The target is a nuclear transport factor 2 family protein from Chloroflexota, and the binder is a 63-residue minibinder.

Target sequence: MGSTSNEVTIGFLQRFADAWTDHDIDLLMTFMSDNPVFQLSSGPNIDGMKYSGYEDVKQGFKAVLDKFPNGKWVEASHFVAGDRGVSEWTFASTDNQGIESKVRGCDIFTFEHGKISVKNSFRKIII

Starting binder sequence: MSERIRELKKELRKYSDTEASLSRKVKEKGKDALDYFQWFNKVHAGLVTARLKRELAEAEAAQ

The two are predicted to dock like this:
Amino acid sequence: MGSTSNEVTIGFLQRFADAWTDHDIDLLMTFMSDNPVFQLSSGPNIDGMKYSGYEDVKQGFKAVLDKFPNGKWVEASHFVAGDRGVSEWTFASTDNQGIESKVRGCDIFTFEHGKISVKNSFRKIII
Amino acid sequence: MSERIRELKKELRKYSDTEASLSRKVKEKGKDALDYFQWFNKVHAGLVTARLKRELAEAEAAQ
């Protein structure tokens, strides 16, 4: 019985999504490798805004949480294939006037040693 | 090396000006004054500014 500490599971990804909805920055960073990369769903380059390195990624994650203090990542489903994985979710947030909005999005992951080394984010655009 | 220092100074001015402009908007009008891209651009520009300051100091010390 038992997975090795180096295997990422669907449960790992669900706990990561739960940590996002709990806005727990310290817990979120425990899922990340020593030198991670976060690629935001928007930015000036083909890969969006890119945060590289543990501290920069932490600041990028914090920026998401600070921008959306009521943000939740819900209705998630996941799959894992070796050192790659996907989480697909609904991002729900409420603006300062109480109006809720939702958008579907996903993260494509690369894993190293049972941790997330790349979090590459995508979101649908609602126009 | 002097070309590298000139390039570093140019990039430093660009990113520090961006960060300062966006930070001033937040200070004056709150974080909701920035749209999605502007918000993350402020954070990114701050991180790049800090890195460029370190790189410039190292390059100048090596002259």

Nothing here has been measured: the structures and the outcomes alike are computed, and whether any of these designs really binds is unknown.

The first variant carries one substitution in the binder's second helix, Y36R. With it, the binder likely ranks below the running best, which here is the starting design. In that design, binder Y36 lies against target residues L40, S42 and F68 and hydrogen-bonds to S41. For R36 the model offers no pose firm enough to read contacts from. A plausible reason is that a charged, flexible arginine is a poor replacement for an aromatic ring resting on L40 and F68. The starting design stays.

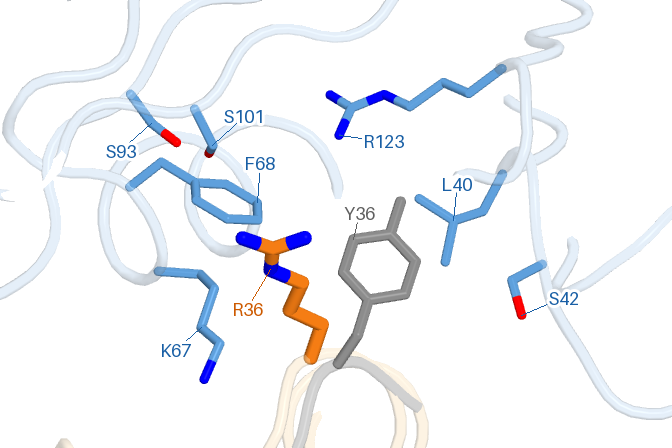
Close-up of Y36R laid onto the earlier design's pose, with the old side chain in gray, the new one in orange and target residues, including L40, S42 and F68, in blue. Only one of the repeated predictions is pictured each time, with dashes for its possible hydrogen bonds; only those that persist from model to model count as bonds in the text.

The next variant makes four substitutions at once: K31R in the loop before the helix, and F40H, V43G and L47F within it. This mutant should bind the target far more avidly than the running best. R31 keeps the side-chain hydrogen bond to the backbone of target D66. H40 still packs on L40, A63 and V64, adds M49 and Y51, and its side chain now hydrogen-bonds to Y51, where F40 had used its backbone. G43 gives up V43's packing on A63. F47 trades Y51 for E55 while keeping D56 and Q59. Nearby, H44 gains packing on Y51 and a hydrogen bond to D56, while Y36 loses its contacts with S41 and S42. Histidine's mix of ring and polar groups probably suits the spot beside Y51, but the four changes came together and none can be credited alone. All four are carried forward.

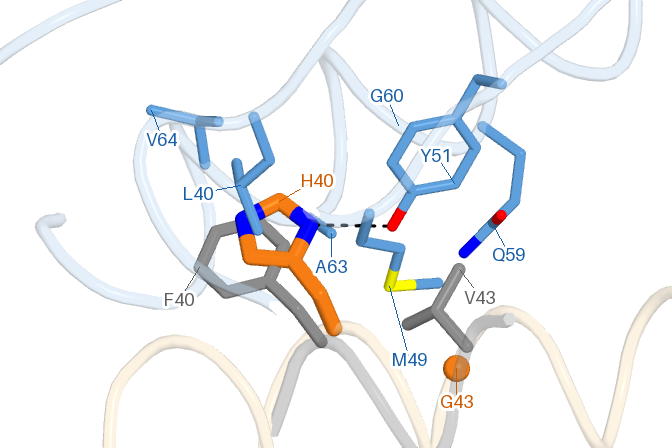
Close-up of F40H and V43G, with target residues including M49, Y51, Q59 and A63.

Now take R31K with F47M: probably a worse binder. K31 loses the hydrogen bond to D66's backbone and rests on P44 instead. M47 leaves E55, D56 and Q59 for I125 and I127, and the whole binder sits differently on the target. With the pose itself changed, the loss can't be assigned to either substitution. The running best is kept.

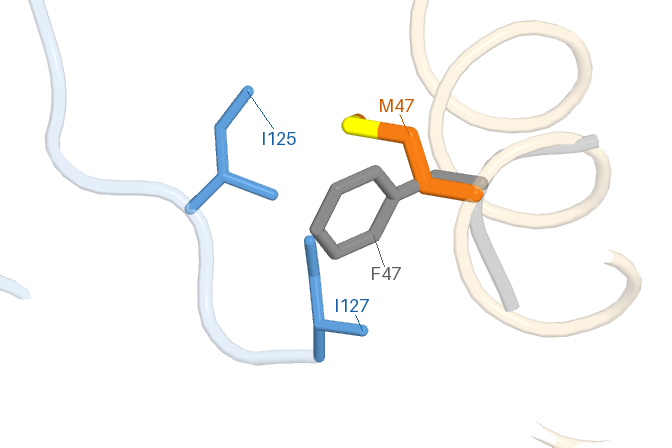
Close-up of F47M, the old binder laid onto the new pose, with target residues I125 and I127.

Then F37Y, a single substitution on the helix. If it is introduced, the predicted verdict for binding is improvement, and a plain one. F37 packs on target G43, P44 and M49; Y37 keeps all three and adds S42. The only chemical difference is a hydroxyl group, so the gain probably comes from a little polarity beside a serine, with the ring retained. Y37 joins the running best.

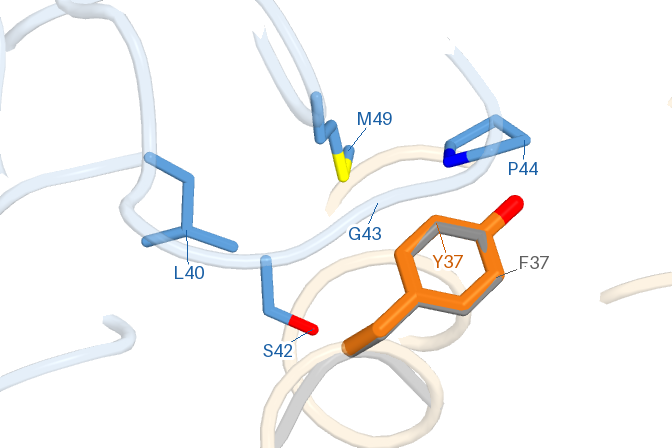
Close-up of F37Y, with target residues L40, S42, G43, P44 and M49.

The following variant pairs N41R with F47Y. Once both are made, the interaction with the target is predicted to be undermined. Position 41 hardly matters in the contacts: N41 only grazes M49, and so does R41. At position 47 the change is clearer, since Y47 holds on to Q59 but loses E55 and D56. The added hydroxyl may sit less well than a plain phenyl ring, though the arginine could also contribute. Neither substitution is kept.

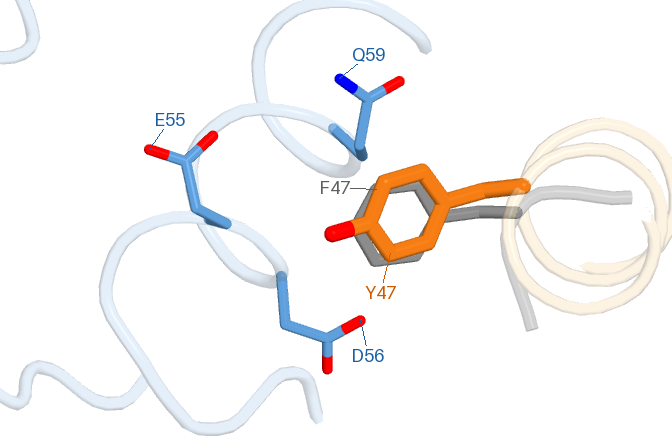
Close-up of F47Y, with target residues E55, D56 and Q59.

Next come two neighbors in the loop, R31K and D32K. With them, the binder likely ranks far below the running best. In the running best, R31's side chain hydrogen-bonds to the backbones of both D66 and K67; K31 loses both bonds and packs on P44. D32 makes only a glancing contact with N96, and K32 makes no lasting contact at all. Further along, the hydrogen bond from G43's backbone to Q59 disappears. Lysine and arginine share a charge, so the loss of arginine's broader hydrogen-bonding group is a likely factor, but the second lysine clouds the reading. The running best stands.

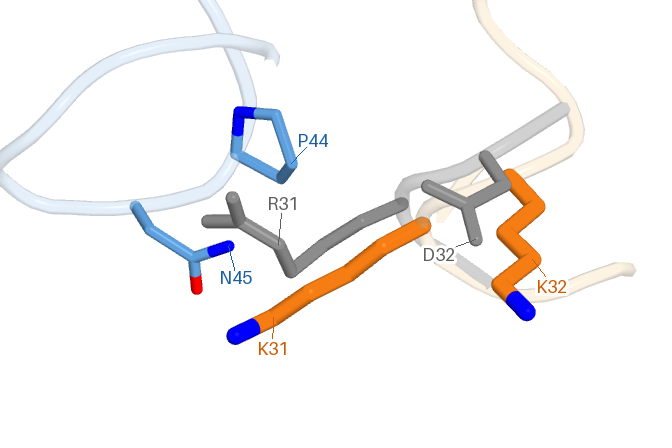
Close-up of R31K and D32K, the old binder laid onto the new pose, with target residues P44 and N45.

A single substitution follows, N41M. This mutant should bind the target about as well as the running best does. M41 touches M49 as lightly as N41 did. Elsewhere, Y37 loses its packing on S42 and H44 its hydrogen bond to D56, and the contacts don't explain why those losses leave the ranking level. The substitution is not adopted.

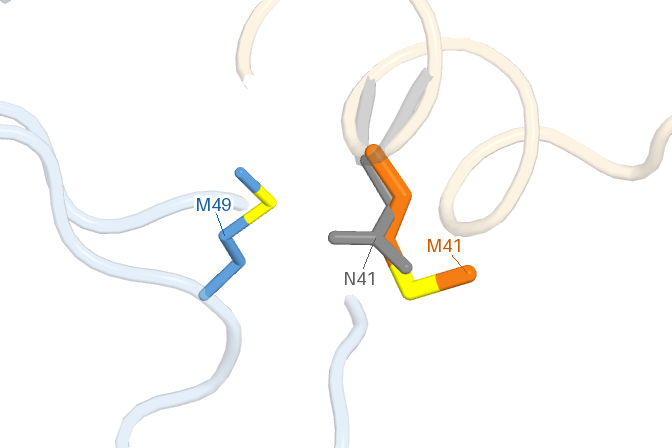
Close-up of N41M, with target residue M49.

Y36L together with F47L: probably a much worse binder. L36 still packs on L40 and F68, so the contact list shows no loss at that position. L47 keeps Q59 but drops E55 and D56. R31 shifts too, exchanging its side-chain bonds to the backbones of D66 and K67 for a bond from its own backbone to K67, plus packing on K67 and P69. Both substitutions replace an aromatic ring with a smaller side chain, which may be the common fault, but their shares can't be separated. The running best is unchanged.

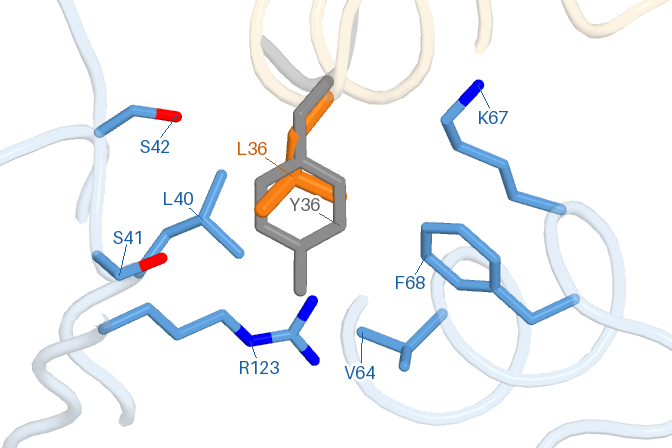
Close-up of Y36L, with target residues including L40, S42, K67 and F68.

The next variant changes four positions: D32G, W39Y, H40F and H44Q. If they are introduced, the predicted verdict for binding is severe impairment. The model settles on no reliable arrangement, so only the old contacts can be discussed. W39 packs on A63, D66 and K67 and hydrogen-bonds to A63's backbone; H40 and H44 hydrogen-bond to Y51 and D56. Three well-connected side chains are altered together, and that breadth probably matters more than losing D32's slight touch on N96. The design to beat remains the same.

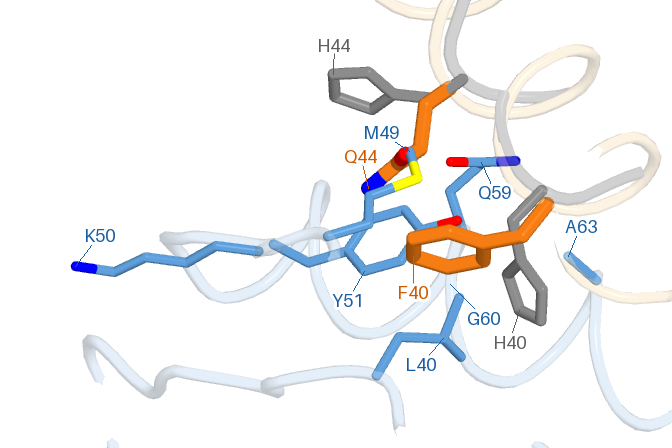
Close-up of H40F and H44Q laid onto the earlier design's pose, with target residues including M49, Y51, Q59 and A63.

Now two adjacent substitutions, Y36F and Y37F. Once they are made, the interaction with the target is predicted to be badly undermined. Both rings remain and both hydroxyls go. Y37F restores the residue that ranked lower in the earlier comparison, and Y36F strips the polar group from the ring beside L40 and F68. The new contacts can't be trusted, so the likeliest reading is simply that this patch favors some polarity on its rings. Both tyrosines stay.

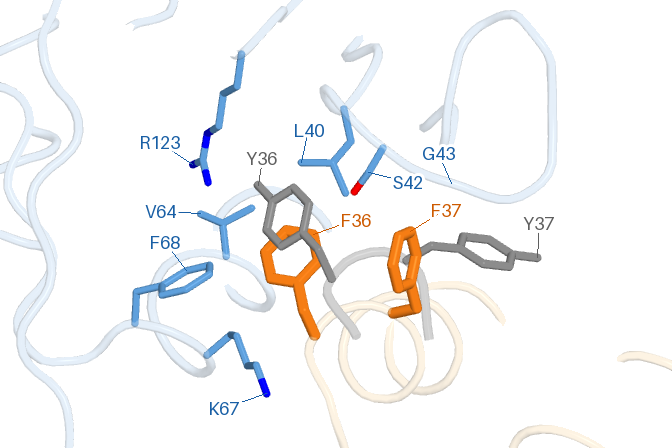
Close-up of Y36F and Y37F, with target residues including L40, S42, G43 and F68.

Another set of four follows: L34Y, Y36V, H40N and F47L. With these, the binder likely ranks far below the running best. L34 contributes a backbone hydrogen bond to K67, while the other three positions supply packing along the helix. Three rings are replaced by smaller side chains, which probably costs contact area, though no dependable pose exists to show it. Nothing is carried forward.

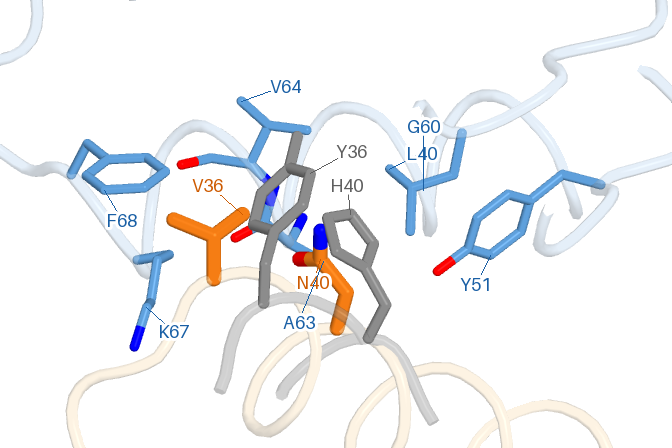
Close-up of H40N and Y36V laid onto the earlier design's pose, with target residues including L40, Y51, A63 and F68.

The next variant combines D32Y, L34E, Y37M and F47L. This mutant should bind the target far less avidly than the running best. Y37 loses its ring over S42, G43, P44 and M49, and F47 its ring by E55, D56 and Q59. Losing two aromatic side chains is a reasonable suspect, but the loop changes came along with them and the predicted pose is too uncertain to apportion blame. The running best holds.

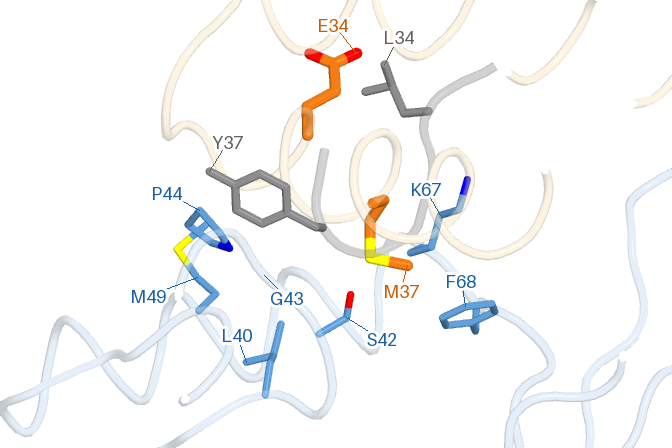
Close-up of Y37M and L34E, with target residues including S42, P44, M49 and K67.

F47M now appears alone: probably a much worse binder. Here the effect belongs to one substitution. M47 keeps D56 and Q59 but loses E55, and the disturbance spreads: R31's side chain lets go of D66's backbone, G43 loses its bond to Q59, and H44 loses its bond to D56. New contacts appear, among them a bond from D32 to N96's backbone and packing of Y36 on V64, yet they don't compensate. Methionine is greasy but has no ring, so an aromatic side chain seems to anchor this spot better. F47 stays.

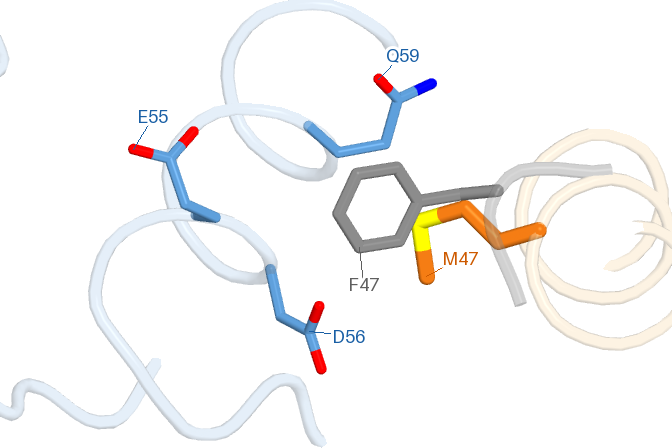
Close-up of F47M, with target residues E55, D56 and Q59.

Four substitutions come next: R31Y, Y37Q, H44S and F47T. If they are introduced, the predicted verdict for binding is heavy impairment. R31's charged group and two aromatic rings vanish, and H44, which packs on M49 and Y51 and bonds to D56, shrinks to serine. The small or ringless replacements probably can't fill the same space, but the model gives no clear pose to confirm it. None is retained.

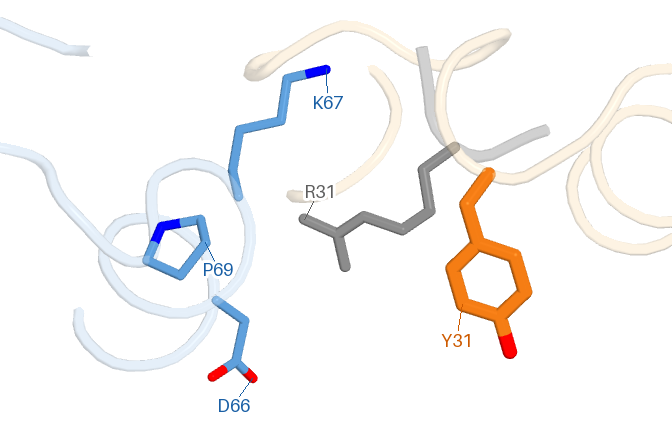
Close-up of R31Y laid onto the earlier design's pose, with target residues D66, K67 and P69.

Then Y36W with F47K. Once they are made, the interaction with the target is predicted to be severely undermined. Tryptophan keeps an aromatic surface at position 36 but is bulkier than tyrosine; lysine puts a flexible charge where a phenyl ring had been. Either could be at fault, and the contacts of the new side chains can't be read with confidence. The running best survives.

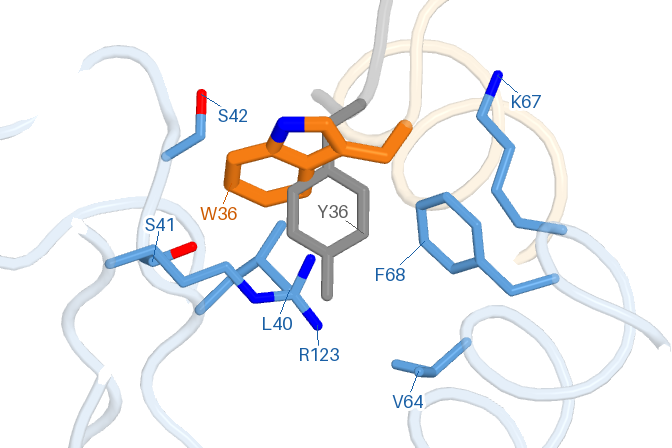
Close-up of Y36W laid onto the earlier design's pose, with target residues including L40, S42, V64 and F68.

The next variant pairs N41M with H44Y. With both, the binder likely ranks above the running best, by a plain margin. M41 now packs properly on M49. Y44 retains everything H44 had: packing on M49 and Y51, and the hydrogen bond to D56. The binder's unchanged R51 also gains a salt bridge with D56. Since N41M alone was neutral, the gain probably depends on H44Y or on the pair, with tyrosine offering a larger ring that can still hydrogen-bond; H44Y was never tried alone. Both are adopted.

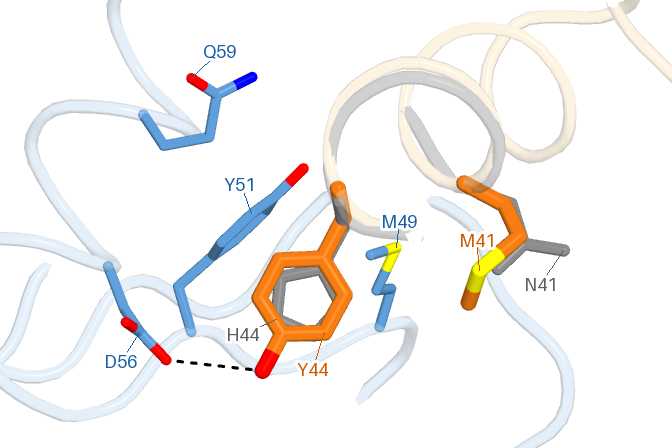
Close-up of H44Y and N41M, with target residues M49, Y51, D56 and Q59.

That last variant is the overall best, predicted to rank far above the starting design.

Final binder sequence: MSERIRELKKELRKYSDTEASLSRKVKEKGRDALDYYQWHMKGYAGFVTARLKRELAEAEAAQ

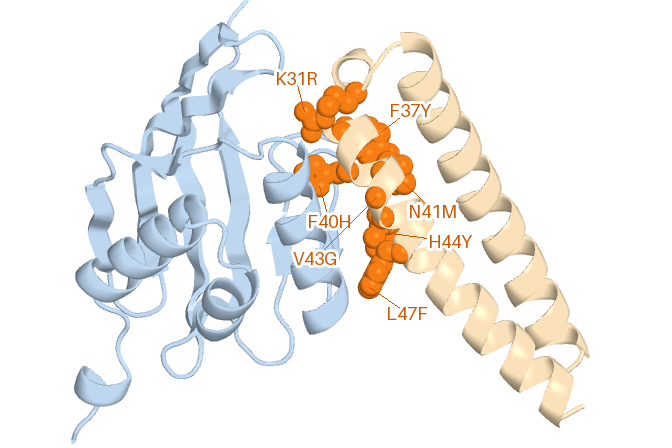
The whole final complex, target in pale blue and binder in pale orange, with the side chains that differ from the start as orange spheres.

What does this target want from a binder? The predictions favor a helix that lays a row of mostly aromatic, partly polar side chains across it. Position 47 has the clearest lesson: phenylalanine beside E55, D56 and Q59. Methionine alone is much worse there, and leucine, tyrosine, threonine and lysine appear only in variants that lose, always with other changes. Position 36 favors tyrosine against L40 and F68; arginine alone is worse, and no other replacement succeeds, though each came with company. Position 37 prefers tyrosine to phenylalanine, next to S42, G43, P44 and M49.

At position 40, histidine packs widely and bonds to Y51; at 44, tyrosine reaches M49, Y51 and D56. Both arrived in winning combinations, so their separate worth is less certain. Position 41 tolerates methionine. In the loop, arginine at 31 holds the backbones of D66 and K67, and variants with lysine there fare worse, again never in isolation. W39 is best left alone on present evidence, since its only change came within a losing set of four.

What to avoid, then, is trading the rings at 36, 37 and 47 for charged, small or merely greasy side chains, and changing several contact residues at once, which usually ranks worse here and teaches less.